User: The target is a DUF2188 domain-containing protein, possibly just one domain of it: MPKGIVLLATPEGWRHSVLTEDGGMHCGRLTDVSVNADPAEARAAAAATVAELAHDFHETRVDVTWNPPREPGSWTAQVTVAASSPNTFP

The starting binder is a nanobody: EVQLVESGGGLVQPGRSLTLSCAASGFTVSSYVMGWYRQAPGKQRELVAAIRPGWDIEADSVKGRFTISRDNAKNSIYLQMNSLRPEDTALYYCAAGLRLRRDMDYWGQGTQVTVSS

Where do they meet?

Expert: The binder's CDR2 and adjoining framework run along a target strand, making backbone hydrogen bonds to target Met25, Cys27, Arg29 and the nearby Thr31. Binder Trp55 reaches a target helix at Thr49, Glu52 and Leu53, while CDR3 rests against target Asp56 and Phe57. Numbering is sequential along each chain, with no antibody scheme. All structures and outcomes here are predictions from a model, with no binding measurements behind them.

User: What does Ile57Leu + Ala59Val do to the binder?

Expert: This variant is inferior by the score, so the start remains the baseline. Binder Val59 gains packing on target His26, but Leu57 leaves target Leu53, and binder Trp55 loses its hold on target Glu52 and Leu53. The loss at the helix probably outweighs the gain.

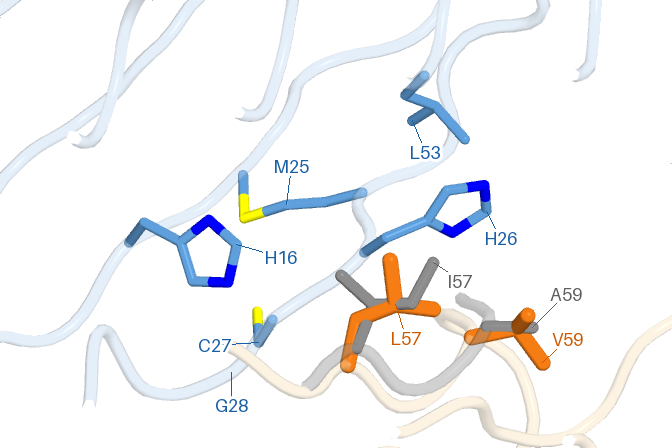
Ile57Leu + Ala59Val near target His26 and Leu53, with old side chains gray, new ones orange and target residues blue. These views use one predicted model apiece and draw its polar contacts as dashes; some don't hold up in repeat predictions, and the text doesn't count them.

User: And Trp55Phe + Leu100Tyr?

Expert: By the score, it is far inferior. The original residues touch the target helix, Trp55 around Glu52 and Leu100 at Phe57. The variant cannot be placed reliably, so neither mutation can be singled out.

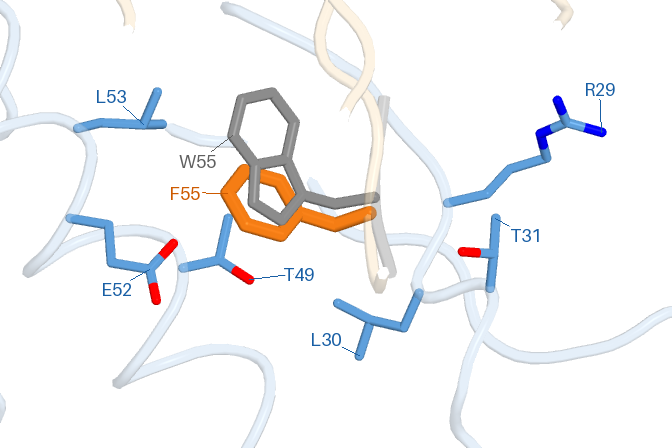
Trp55Phe beside target Thr49, Glu52 and Leu53.

User: What about Gly54Gln + Glu58Leu?

Expert: It is superior by the score and becomes the baseline. Both positions keep their backbone hydrogen bonds, and Gln54 adds packing on target Asp32. Binder Pro53 also gains a bond to target Thr31, and binder Arg52 packs against target Glu52. Giving position 54 a side chain may help, though Leu58 could contribute too.

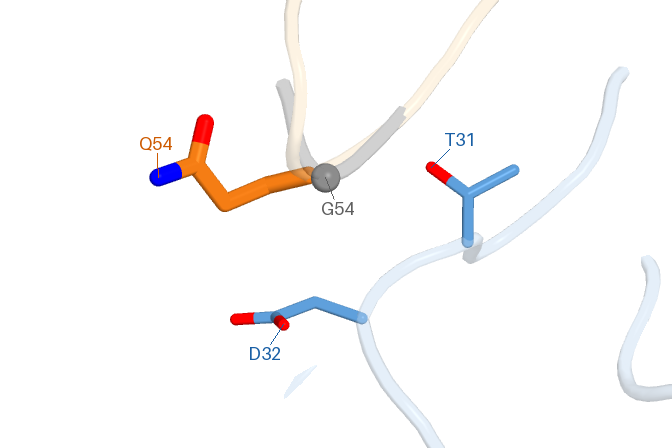
Gly54Gln beside target Thr31 and Asp32.

User: How does Asp56Ala + Leu100Arg fare?

Expert: It is far inferior by the score, with no dependable placement. Binder Asp56 normally hydrogen-bonds to target His16 and forms a salt bridge with target Arg29. Alanine cannot supply that charge, while Arg100 replaces a hydrophobic partner of target Phe57. Either could be costly.

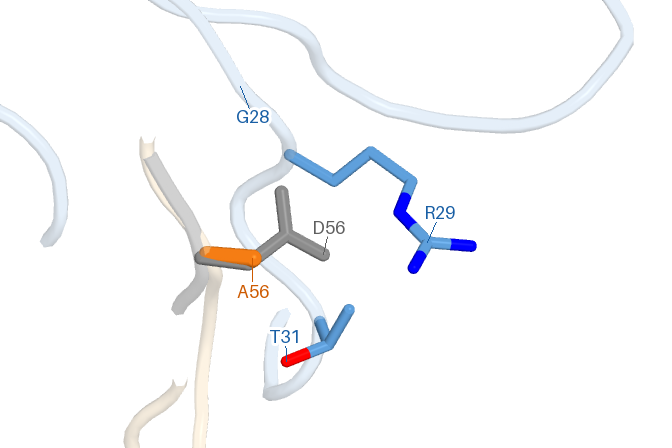
Asp56Ala overlaid on the earlier pose, near target Gly28, Arg29 and Thr31.

User: What happens with Arg52Lys + Leu98Lys?

Expert: The pair is superior by the score, and both mutations carry forward. Binder Lys52 keeps the salt bridge to target Glu52 without arginine's packing. Binder position 98 has no stable target contact before or after, so the contacts do not explain the gain.

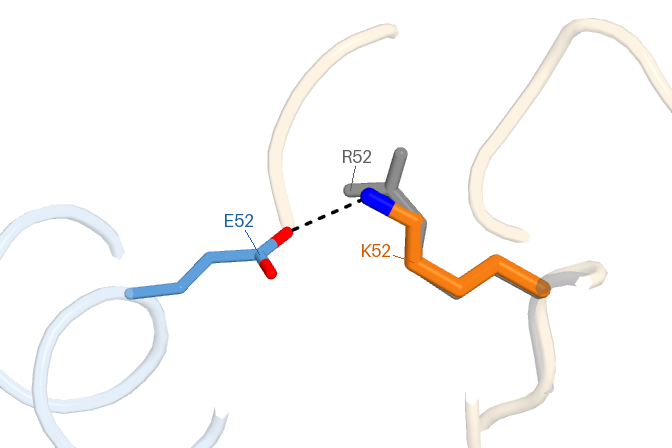
Arg52Lys beside target Glu52.

User: And Trp55Phe + Leu58Tyr?

Expert: This one is far inferior by the score. Phe55 touches target Leu30 and Thr49 but loses Glu52 and Leu53, and it lacks tryptophan's ring NH for hydrogen bonding. Tyr58 adds packing on target Cys27, while binder Ile57 shifts from target Leu53 to His26. Reduced helix contact is a plausible cause.

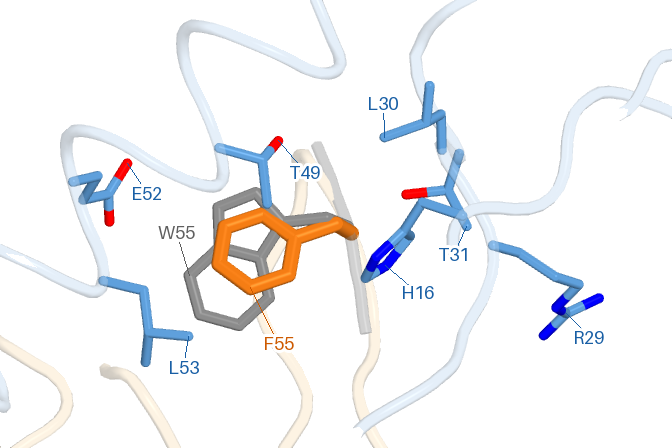
Trp55Phe among target Leu30, Thr49, Glu52 and Leu53.

User: What does Gln54Pro + Ile57Met give?

Expert: A variant far inferior by the score, with an uncertain binding geometry. Gln54 bonds through its backbone to target Thr31, and proline, rigid and lacking an amide hydrogen, may disturb that arrangement. Methionine also replaces the isoleucine resting on target Leu53.

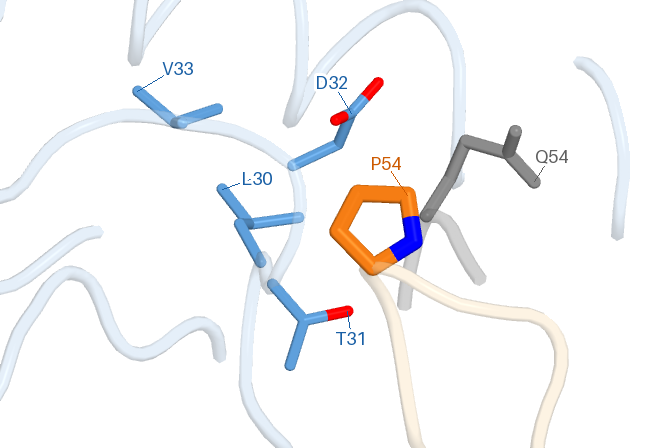
Gln54Pro overlaid on the earlier pose, near target Thr31 and Asp32.

User: How about Ile57Gln + Leu58Tyr?

Expert: By the score, it is far inferior. Gln57 still touches target Leu53, and Tyr58 keeps the backbone bond to target Cys27. Only a bond from binder Ile68 to target Arg29 disappears, so the contacts explain little. Polar glutamine may suit its hydrophobic neighbor poorly.

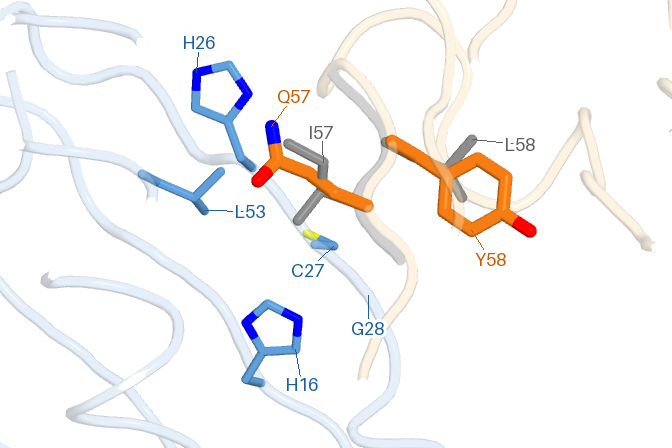
Ile57Gln + Leu58Tyr near target Cys27 and Leu53.

User: What does Ile57Leu + Ala59Val do on the current baseline?

Expert: Here it is superior by the score and becomes the baseline. Leu57 moves from target Leu53 to His26 and Cys27, and Val59 packs on that same histidine. Binder Asp60 rearranges its bonding to target Met25 and adds a bond to target His26, although binder Ile68 loses its bond to target Arg29. Unlike on the starting design, binder Trp55 keeps its helix contacts, which may be why the same mutations now help.

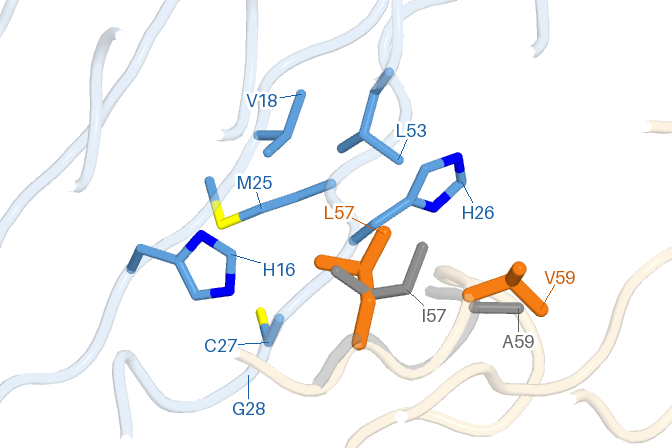
Ile57Leu + Ala59Val near target Met25, His26, Cys27 and Leu53.

User: And Gln54Gly + Trp55Phe?

Expert: The result is far inferior by the score. Gly54 gives up target Asp32, and Phe55 trades target Glu52 and Leu53 for Leu30. Binder Pro53 and Leu57 also lose contacts with target Thr31 and Cys27, respectively, suggesting a looser fit across CDR2.

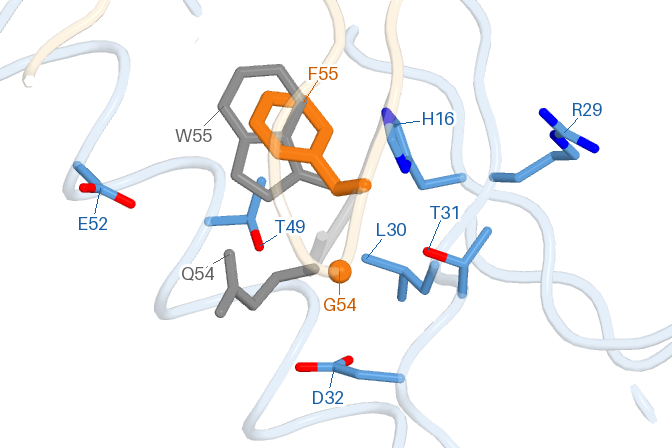
Gln54Gly + Trp55Phe near target Thr31, Asp32, Thr49 and Glu52.

User: What about Leu57Gly + Arg102His?

Expert: It is far inferior by the score, and no trustworthy complex emerges. Glycine removes the side chain lying against target His26 and Cys27. Histidine may be too short to reproduce Arg102's packing and hydrogen bond at target Phe57.

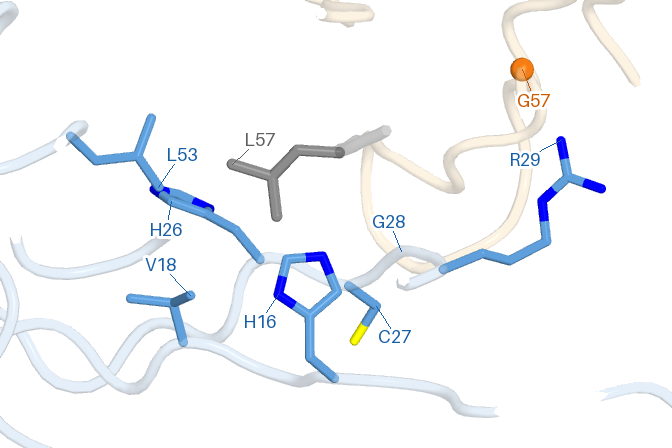
Leu57Gly overlaid on the earlier pose, near target His26 and Cys27.

User: How does Lys52Ile + Trp55Asp compare?

Expert: It proves far inferior by the score, without a reliable pose. Both original residues engage target Glu52. Isoleucine cannot form the salt bridge, and aspartate would put a negative charge near that glutamate while removing a large packing surface.

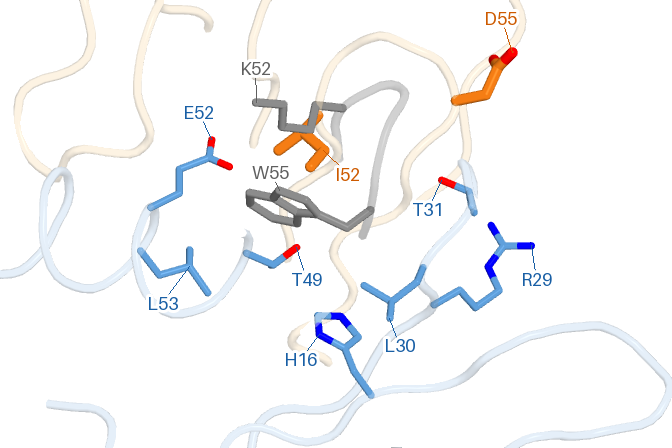
Lys52Ile + Trp55Asp overlaid on the earlier pose, near target Thr49, Glu52 and Leu53.

User: And Leu57Thr + Arg99Ala?

Expert: By the score, this variant is far inferior, and its placement is unresolved. Threonine offers less hydrophobic surface to target His26 and Cys27, while alanine removes a long, positive side chain from beside target Asp56. Both losses may matter.

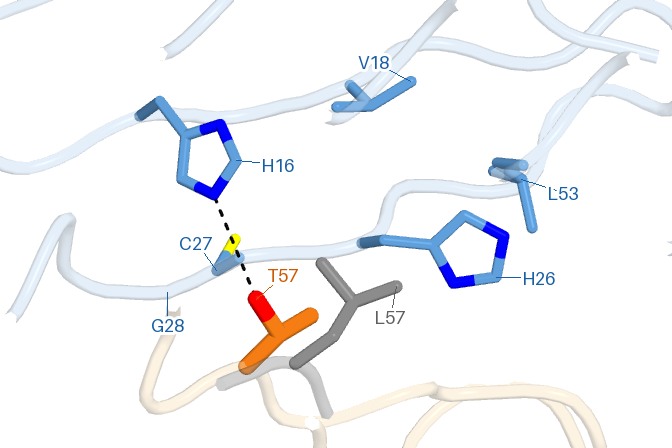
Leu57Thr near target His26, Cys27 and Leu53.

User: What happens with Trp55Tyr + Arg99Tyr?

Expert: The pair is far inferior by the score. Tyr55 touches target His16, Leu30 and Thr49 but, like phenylalanine, misses Glu52 and Leu53. Tyr99 still meets target Asp56, yet binder Leu100 loses its backbone bond to target Phe57, and binder Leu57 leaves target Cys27. An aromatic ring alone seems insufficient at position 55.

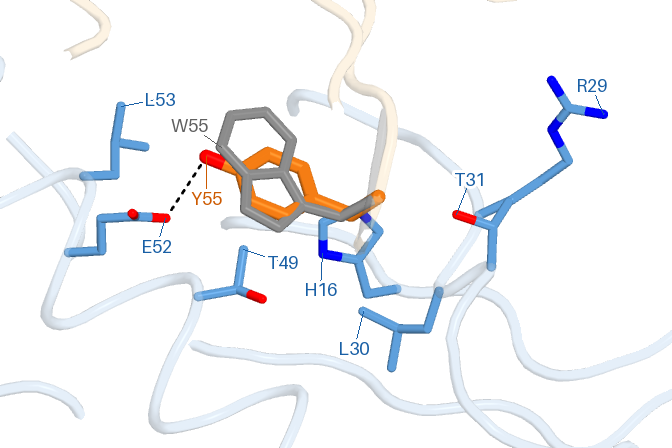
Trp55Tyr among target His16, Leu30, Thr49 and Glu52.

User: How about Leu57Tyr + Leu58His?

Expert: It comes out far inferior by the score. Tyr57 keeps target His26 but loses Cys27, which His58 now packs against. Binder Lys63 also loses that cysteine, and binder Asp60 swaps a bond to target His26 for one to Met25. The rings may shift the fit along the strand.

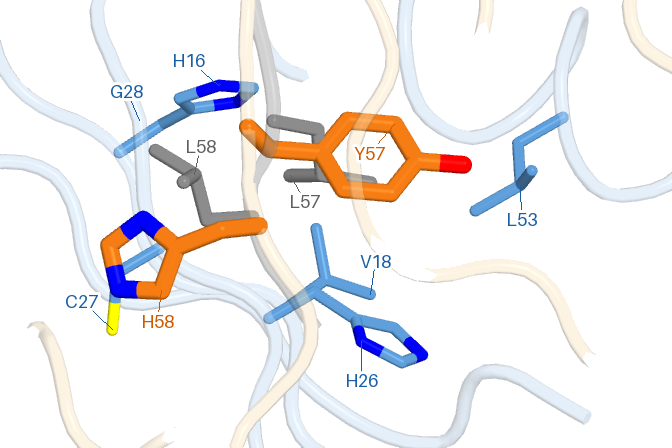
Leu57Tyr + Leu58His near target His26, Cys27 and Gly28.

User: And Arg99Lys + Leu100His?

Expert: This is far inferior by the score, with no convincing placement. Lysine preserves the charge that sits beside target Asp56, but histidine is more polar than the leucine lying on target Phe57. Their separate effects are unknown.

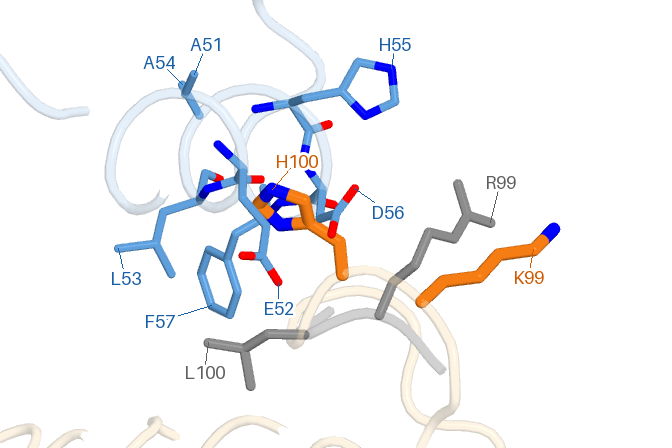
Arg99Lys + Leu100His overlaid on the earlier pose, near target Asp56 and Phe57.

User: Which design is best overall?

Expert: The one carrying Arg52Lys + Gly54Gln + Ile57Leu + Glu58Leu + Ala59Val + Leu98Lys, which is far superior to the start by the score and has a confidently predicted interface: EVQLVESGGGLVQPGRSLTLSCAASGFTVSSYVMGWYRQAPGKQRELVAAIKPQWDLLVDSVKGRFTISRDNAKNSIYLQMNSLRPEDTALYYCAAGKRLRRDMDYWGQGTQVTVSS

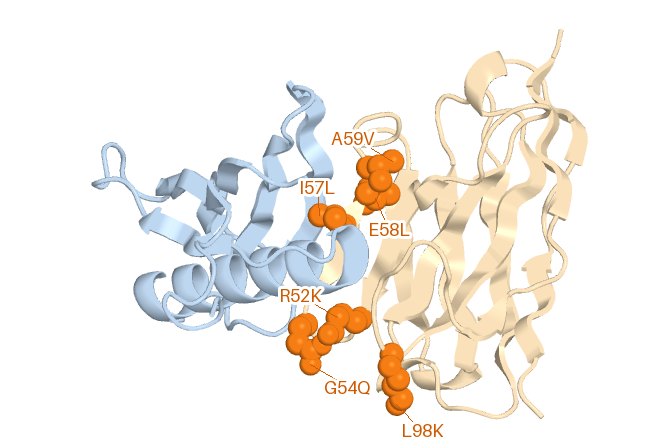
The final complex, with the target pale blue, the binder pale orange and side chains that differ from the start as orange spheres.

User: What does this target want from a binder?

Expert: The predictions favor a CDR2 that pairs with the target strand while holding the helix. That means binder Trp55 against target Thr49, Glu52 and Leu53, binder Asp56 opposite target Arg29, and a positive residue at binder 52 for target Glu52. They also favor binder Gln54 beside target Asp32 and aliphatic side chains at binder 57 to 59, provided Trp55 stays seated. Binder Leu47, Leu100 and Arg102 gather around target Phe57, while binder Arg99 and Arg101 meet target Asp56 and Glu59.

They disfavor variants with smaller residues at binder 55, proline at 54, glycine or polar residues at 57, rings at 57 or 58, or replacements at 56, 99, 100 and 102. Because every mutation comes paired with another, these individual preferences remain inferences.